Heavy-chain and light-chain swaps at a mixed-charge helix-and-loop site on a bacterial single-stranded DNA-binding protein

The target was a bacterial single-stranded DNA-binding protein, a family that coats and protects exposed DNA strands. The site posed a mixed chemical problem. A short helix offered aromatic and aliphatic side chains beside acidic and basic ones, a neighboring loop was rich in lysine, and a further loop was strongly acidic. A binder therefore had to cover greasy patches without stranding charges or setting like charges against each other. The binder was an antibody Fv, with a heavy-chain and a light-chain variable domain. Structures and binding changes alike were outputs of a computational model; none was observed in an experiment. Residues are numbered sequentially along each chain as shown.

Target sequence: MNNCINLTGRLVEDPEIKKISERARVCNFTLASQRDRKGEDGKYTADFIECVLLNTFADKFVTYARKGDLIQVIGRLETTISKKSEYSRKYYKVHCDKWYLLNSASGSEPQLTEEEAEK

Starting binder sequence: VH: EVQLVESGGGLVKPGGSLRLSCAASGFTFSDAYMNWVRQAPGKGLEWVGRIRSKANNYPTDYAAPVKGRFTISRDDSKNTLYLQMNSLKSEDTAVYYCTTLIFDDDDDRTSYYWGQGTLVTVSS VL: QSVLTQPPSVSGAPGQRVTISCTGSSSDTFDGRLVYWYQQLPGTAPKLIIYGNFARQSGVPDRFSASKSGPSASLAITGLQAEDEADYYCQSLDRRGGYRDVFGTGTKVTVL

Modelled complex:
């Protein structure tokens, strides 16, 4: 069955890697994908899309990606049902197969100056 | 299997020059950031410098003690990393390693690979 | 200076637990970074034992463990054995400036 998500957004916070099991690692992250329309305050609104990368893909993402980077992801939309209370709740995440750094927050990947490297 | 093999080490007088090579295999060399790390006898590990990949158009970065004297280059067609060392000083005496961080999606493996090192001795 | 500080040495008797700390000169050194740990036996190249703050490399015994909390990282060795006597280094990558390596000062583990 077709299930394909392709979207672009800005990384909301610096990514972190977390241990699921002895060898399984996960990076849960949120992309702010700006909408075309302004809200009442004259500012553009965004959709905050939850994404997940696993294992080596997570390792690489946490190594290179930073808050504010423009990220494209390609993956599938998956649900998880949580029964933490008397209700079932659905949670939707993009399970990413690929990610691309399109632009860093400063317009390019930052580099240390010689002065900063000497600190 | 990833392999890194350094060569070109030896004895050189202060003020001299030496060129090290690192032959690489078992990964896509053109995608990799490549590093030089050194270890003086009885001392700790010291990062020397790095050259980024073809996609980045090969930027280089150097540690302060070697900047201006050392030049890192690579030949992706030969899977070889180079370190040109000029104006050598006694404090440059060390084992020199090439290293790389590899993300292997097929084997779910993230690893730093190291060569066995090549000894450079700067002595009169 | 971009330096990760480790104690120069730690020691323990066989079967005991030792820990090795790794601290940056500022908290920004570890913000958003992954920490790696190496074991170096005499006369050999360093060997990666921990990557991604906590993940053991293949073939590394489960008596080695590592964690990171804020500006500090730690390697623990439980059930200390004679073959664990080696030098241990932490390493971090600086996301700024295109991925520059920063090594710890090194810790000699002595088995009493």
């Amino acid at each position: 069955m077709n299930n394909c998500i392709n979207l672009t957004g800005r990384l909301v916070e610096d990514p972190e890697i977390k241990k699921i099991s002895e060898r399984a690692r996960v990076c849960n992250f949120t992309l702010a994908s700006q909408r075309d329309r302004k809200g009442e305050d004259g500012k553009y609104t965004a959709d905050f899309i939850e994404c997940v990368l696993l294992n080596t893909f997570a390792d690489k993402f946490v190594t290179y990606a930073r808050k504010g980077d423009l990220i494209q992801v390609i993956g599938r939309l998956e649900t998880t049902i949580s029964k933490k209370s008397e209700y079932s709740r659905k949670y939707y995440k993009v399970h990413c197969d690929k990610w691309y750094l399109l632009n860093s927050a400063s317009g390019s990947e930052p580099q240390l100056t010689e002065e900063e490297a000497e600190k | 299997e990833v392999q890194l093999v350094e060569s070109g080490g030896g004895l050189v007088k202060p003020g001299g020059s030496l060129r090290l090579s690192c032959a690489a295999s078992g990964f896509t060399f053109s995608d990799a950031y490549m590093n030089w790390v050194r270890q003086a006898p009885g001392k700790g590990l010291e990062w020397v410098g790095r050259i980024r990949s073809k996609a980045n158009n090969y930027p280089t970065d150097y540690a302060a003690p070697v900047k201006g004297r050392f030049t890192i280059s690579r030949d992706d067609s030969k899977n070889t990393l180079y370190l040109q060392m000029n104006s050598l000083k006694s404090e440059d005496t060390a084992v020199y390693y090439c290293t790389t961080l590899i993300f292997d999606d097929d084997d779910d493996r993230t690893s730093y690979y190291w060569g066995q090192g090549t000894l450079v001795t700067v002595s009169s | 200076q971009s330096v990760l500080t480790q104690p120069p040495s730690v020691s323990g008797a066989p079967g005991q637990r030792v820990t090795i700390s790794c601290t940056g000169s500022s908290s920004d050194t570890f913000d958003g970074r992954l920490v790696y740990w190496y074991q170096q036996l005499p006369g050999t190249a360093p060997k990666l034992i921990i990557y991604g703050n906590f993940a053991r490399q293949s073939g590394v015994p489960d008596r080695f463990s590592a964690s990171k909390s804020g500006p500090s990282a730690s390697l623990a060795i439980t059930g200390l054995q004679a073959e664990d006597e080696a030098d241990y280094y932490c390493q971090s990558l600086d996301r700024r400036g295109g991925y520059r390596d920063v090594f710890g000062t090194g810790t000699k583990v002595t088995v009493l």

The first mutant carried heavy-chain F103I and light-chain D31S. Heavy-chain Phe103, in the third CDR loop, lay against target Thr56, Asp59, Lys60, Thr63 and Tyr64; light-chain Asp31, in the first CDR loop, only grazed target Asp14. The modeled complex suggested that F103I/D31S, versus the starting design, greatly loosened binding, so neither swap was kept. Ile103 reached only Thr56 and Lys60, and Ser31 made no lasting contact. The smaller, non-aromatic side chain probably covered less of the helix, although the paired swap leaves the blame shared.

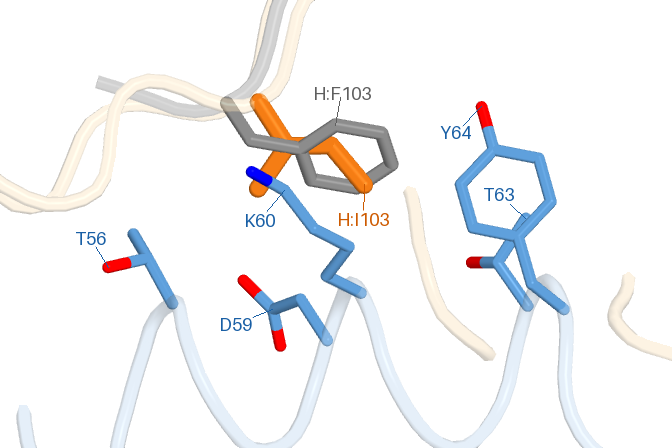
Close-up of heavy-chain F103I, old side chain gray and new one orange, with target Thr56, Asp59, Lys60, Thr63 and Tyr64 in blue. Only one of the repeated predictions is pictured each time, with dashes for its possible hydrogen bonds; the description keeps to bonds found in a majority of the models.

The next mutant joined heavy-chain N56L to light-chain L34I. Heavy-chain Asn56, in the second CDR loop, brushed target Glu109, while light-chain Leu34, in the first, packed against target Ile17 and Val62. Relative to the best design so far, still the starting one, predicted binding deteriorated, and the pair was dropped. Leu56 gained contact with target Leu101, Asn103 and Ser104, but Ile34 kept Val62 and lost Ile17. The new greasy contact evidently did not compensate for the losses, and the two effects cannot be separated.

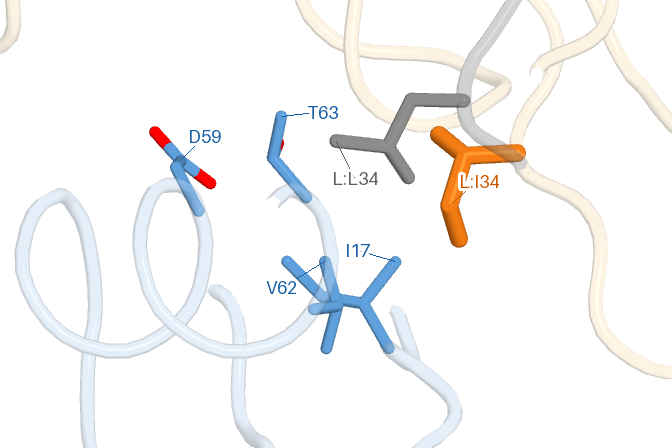
Close-up of light-chain L34I with target Ile17, Asp59, Val62 and Thr63.

Light-chain R95L/G97N changed two positions in the third CDR loop. Arg95 packed against target Arg66, and Gly97 touched nothing steadily. The double swap was predicted to leave the hold of the binder on the target about as it was, and it was not carried forward. Leu95 merely skimmed Arg66, and Asn97 found no stable partner. Arg95 had faced a residue of like charge, which may be why losing that contact cost little.

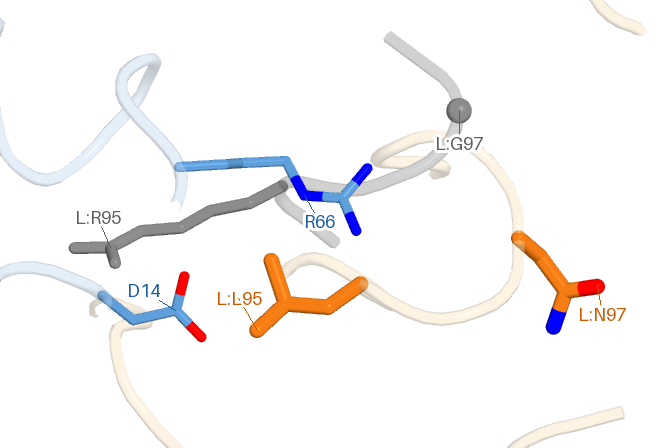
Close-up of light-chain R95L/G97N, the old binder laid onto the new pose, with target Asp14 and Arg66.

Heavy-chain P59Y/T110I followed. Pro59, in the second CDR loop, had no steady target contact; Thr110, in the third, hydrogen-bonded to target Asp59. The P59Y/T110I mutant was expected to show far weaker binding than the best design so far, and it was set aside. Tyr59 scarcely met target Ser104 and Ser108, while Ile110 packed against Asp59 without the hydrogen bond. An aliphatic side chain is a poor match for an acid, a likely part of the loss, though P59Y was never tested apart.

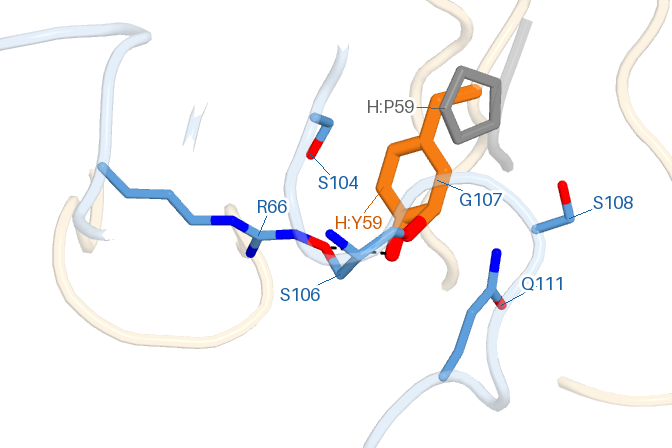
Close-up of heavy-chain P59Y, the old binder laid onto the new pose, with target Arg66, Ser104, Ser106, Gly107, Ser108 and Gln111.

Light-chain F54K was a single swap in the second CDR loop, where Phe54 lay across target Ile17, Lys18, Lys19 and Arg25. Predicted binding by the F54K mutant trailed that of the best design so far, and Phe54 was retained. Lys54 kept only a marginal touch on Lys19. Placing another positive charge among two lysines and an arginine probably invited repulsion where the aromatic ring had given broad cover.

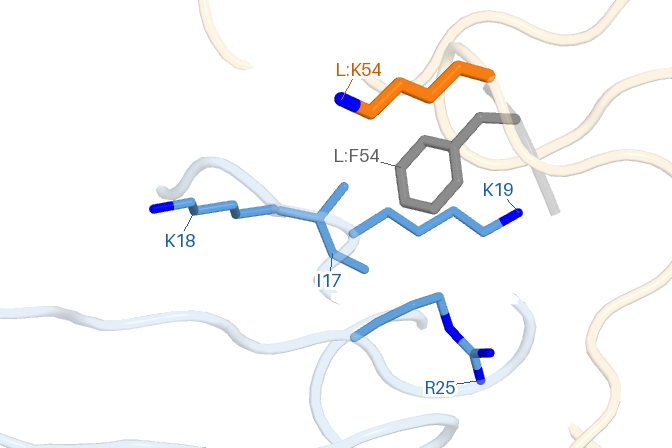
Close-up of light-chain F54K with target Ile17, Lys18, Lys19 and Arg25.

Heavy-chain F103T then returned, alone, to the position that packed against target Thr56, Asp59, Lys60, Thr63 and Tyr64. The modeled complex suggested that F103T, versus the best design so far, loosened binding, and the swap was rejected. Thr103 held on to Thr56 only. Heavy-chain Asp108 also lost its packing on target Asn55 and its hydrogen bond to the Thr56 backbone. A small, partly polar side chain probably could not replace the surface of the phenylalanine.

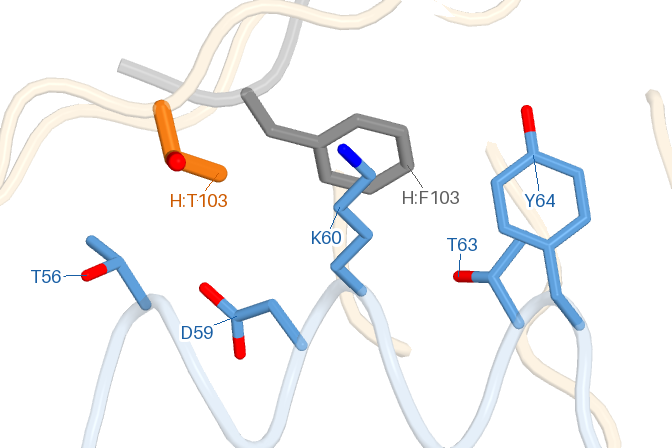
Close-up of heavy-chain F103T with target Thr56, Asp59, Lys60, Thr63 and Tyr64.

Heavy-chain F103S was paired with light-chain Y99P. Phe103 had the same helix contacts as before, and Tyr99, in the light chain's third CDR loop, had no steady one. Relative to the best design so far, predicted binding deteriorated severely, and both swaps were discarded. The model gave no dependable placement for this mutant, so its new contacts cannot be read. Serine is smaller still than threonine, which fits a loss of packing, but Y99P may have contributed.

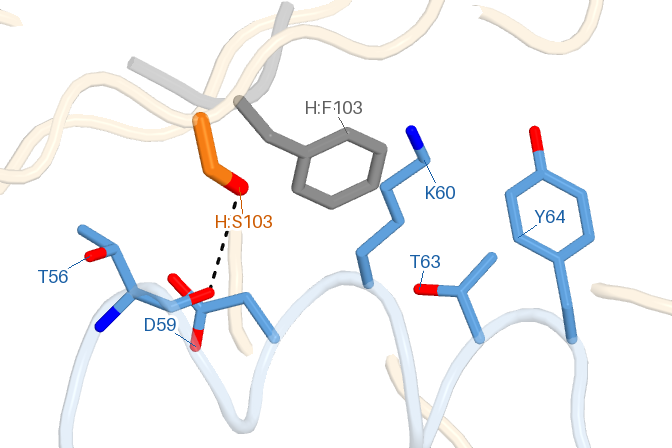
Close-up of heavy-chain F103S with target Thr56, Asp59, Lys60, Thr63 and Tyr64.

Light-chain G97R replaced a residue that made no steady contact. It was predicted to leave the hold on the target much as it was, and the glycine stayed. Arg97 now packed against target Glu114. Opposite charges might have been expected to help, yet no salt bridge appeared; the contacts do not explain why this added packing brought no benefit.

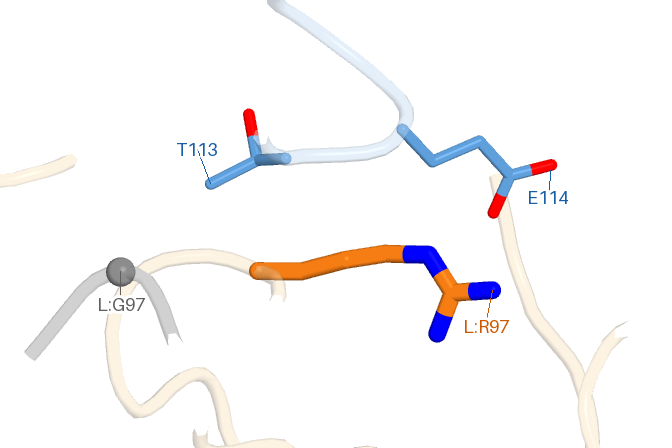
Close-up of light-chain G97R, the old binder laid onto the new pose, with target Thr113 and Glu114.

Heavy-chain D105E lengthened an acidic side chain in the third CDR loop; Asp105 had packed against target Phe57. The D105E mutant was expected to show stronger binding than the best design so far, and it became the new best. Glu105 kept Phe57, added packing on Thr56 and formed a salt bridge with target Lys60. The longer side chain, with its charge unchanged, probably reached the lysine more readily.

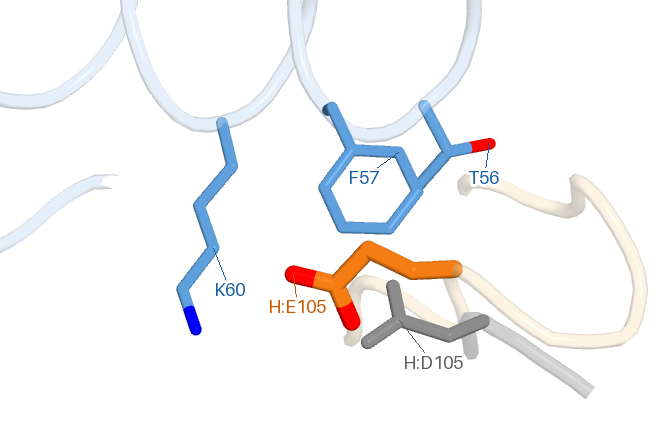
Close-up of heavy-chain D105E, the old binder laid onto the new pose, with target Thr56, Phe57 and Lys60.

Heavy-chain Y33R/D108H was built on that design. Tyr33, in the first CDR loop, packed against target Tyr64. Asp108, in the third, formed a salt bridge with target Arg25, packed on Asn55 and hydrogen-bonded to both the side chain and the backbone of Thr56. Predicted binding by the Y33R/D108H mutant fell far short of that of the best design so far, and neither swap was kept. No reliable pose emerged from which to read new contacts. Removing the acid opposite Arg25 plausibly hurt, but the share due to Y33R is unknown.

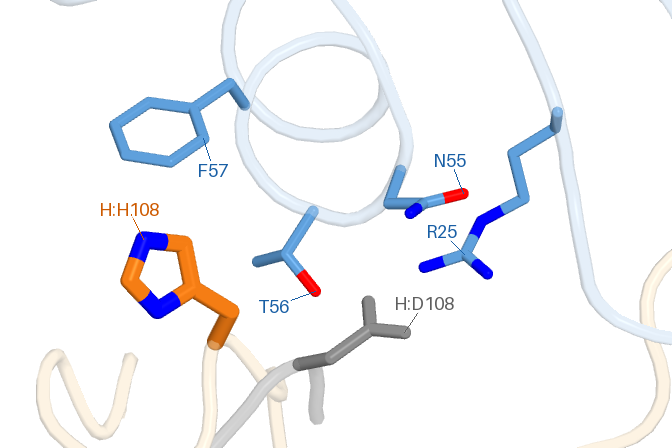
Close-up of heavy-chain D108H, the variant laid onto the earlier design's pose, with target Arg25, Asn55, Thr56 and Phe57.

Light-chain F54Y revisited the ring that covered target Ile17, Lys18, Lys19 and Arg25. The modeled complex suggested that F54Y, versus the best design so far, loosened binding, and Phe54 remained. Tyr54 made only fleeting contact with Lys18 and Lys19. Aromaticity was preserved, so the added polar hydroxyl is the likely culprit.

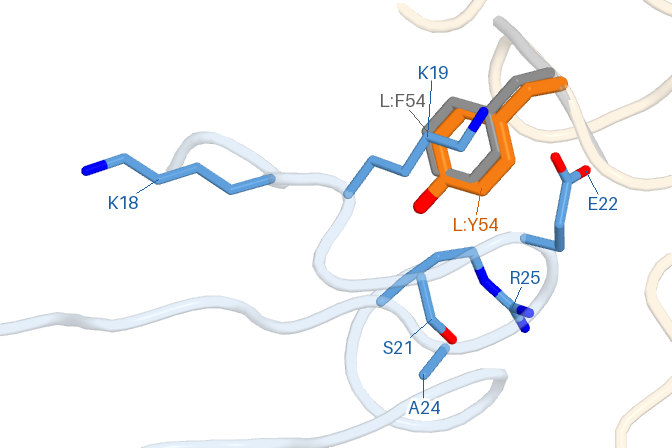
Close-up of light-chain F54Y, the old binder laid onto the new pose, with target Lys18, Lys19, Ser21, Glu22, Ala24 and Arg25.

Light-chain A55N altered the adjacent residue, which had no steady contact. Relative to the best design so far, predicted binding persisted nearly unchanged, and the swap was not adopted. Asn55 just reached target Arg25, while light-chain Tyr51 lost its packing on Asp59 and Arg95 its hydrogen bond to the Pro15 backbone. Such a slight new polar contact probably had little to offer.

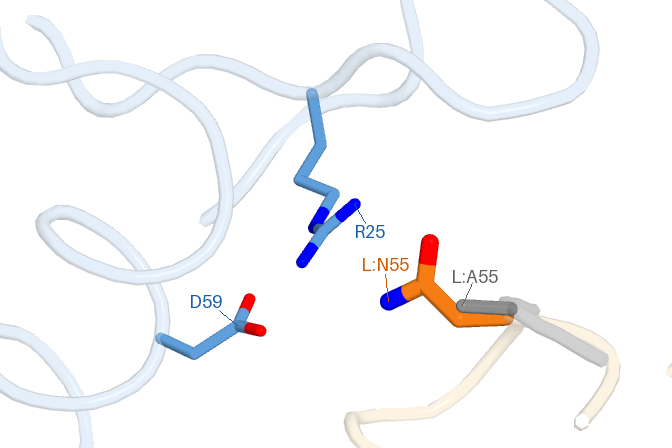
Close-up of light-chain A55N with target Arg25 and Asp59.

Heavy-chain A32H was combined with light-chain Y99F. Ala32, in the first CDR loop, had no steady partner, and Tyr99 only skirted target Arg66. The pair was predicted to leave the hold of the binder on the target tighter, and both swaps were carried forward. Phe99 now packed against target Tyr64, while His32 lightly touched Glu114; heavy-chain Tyr33 gave up its own packing on Tyr64. Contact between two aromatic rings may account for the gain, but the swaps were not tested separately.

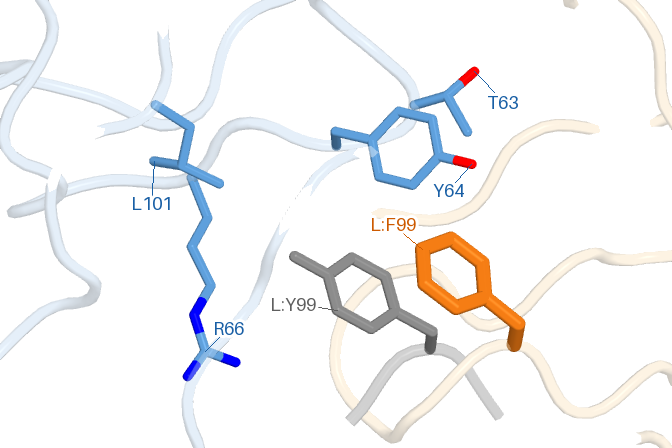
Close-up of light-chain Y99F with target Thr63, Tyr64, Arg66 and Leu101.

Light-chain Y51D changed a framework tyrosine that packed against target Arg25. The Y51D mutant was expected to show far weaker binding than the best design so far, and Tyr51 was kept. Asp51 made no steady contact, despite carrying a charge opposite to that of Arg25. Phe54 lost Lys18 and Arg25, and Arg56 lost its salt bridge with target Glu22; new contacts from light-chain Asn53 to Arg25 and Asp59 did not make up the difference. The small acid probably could not supply the aromatic surface of the tyrosine.

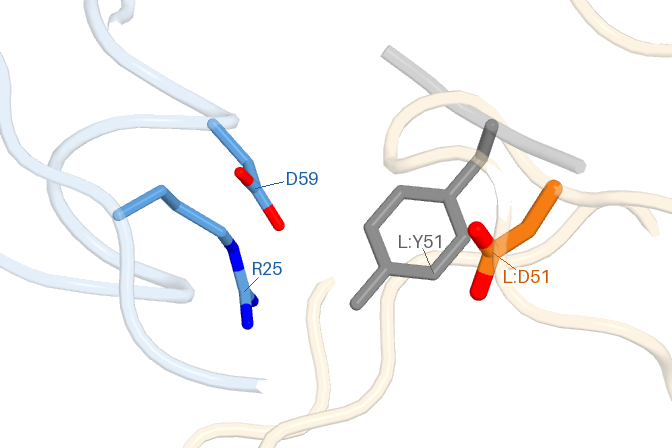
Close-up of light-chain Y51D with target Arg25 and Asp59.

The overall best design therefore combined heavy-chain D105E and A32H with light-chain Y99F, and its predicted binding was far stronger than that of the starting design.

Final binder sequence: VH: EVQLVESGGGLVKPGGSLRLSCAASGFTFSDHYMNWVRQAPGKGLEWVGRIRSKANNYPTDYAAPVKGRFTISRDDSKNTLYLQMNSLKSEDTAVYYCTTLIFDEDDDRTSYYWGQGTLVTVSS VL: QSVLTQPPSVSGAPGQRVTISCTGSSSDTFDGRLVYWYQQLPGTAPKLIIYGNFARQSGVPDRFSASKSGPSASLAITGLQAEDEADYYCQSLDRRGGFRDVFGTGTKVTVL

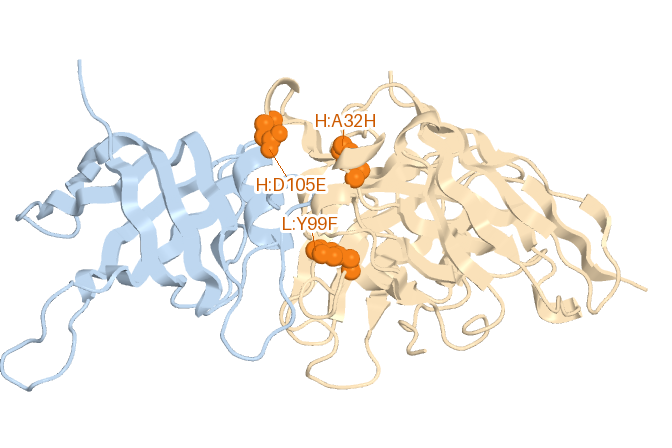
The whole final complex, target pale blue and binder pale orange, with the side chains that differ from the start as orange spheres.

Taken together, the predictions favored a binder that met the target's helix with a large aromatic side chain at heavy-chain 103; isoleucine, threonine and serine there all accompanied losses, and threonine did so alone. They favored glutamate at heavy-chain 105, close to Lys60, and an unadorned phenylalanine at light-chain 54, where both lysine and tyrosine fared worse. Tyrosine at light-chain 51 suited Arg25 better than aspartate did. Support was less certain for heavy-chain Asp108 opposite Arg25 and Thr56, heavy-chain Thr110 beside Asp59, light-chain Leu34 against Ile17 and Val62, and light-chain Phe99 against Tyr64, because each was tested only alongside another swap. In the final model, heavy-chain Arg52, Ser53 and Asn56 also engaged the acidic Glu114, a polar and basic match that no swap tested in that design. Light-chain 55 and 97 appeared tolerant but offered no gain. Light-chain 95 seemed tolerant too, though only in the starting design; in the final model Arg95 contacted Val62 and Thr63. The predictions advised against shrinking the aromatic side chains, adding positive charge beside Lys18, Lys19 and Arg25, or assuming that one new contact would repay the loss of several established ones.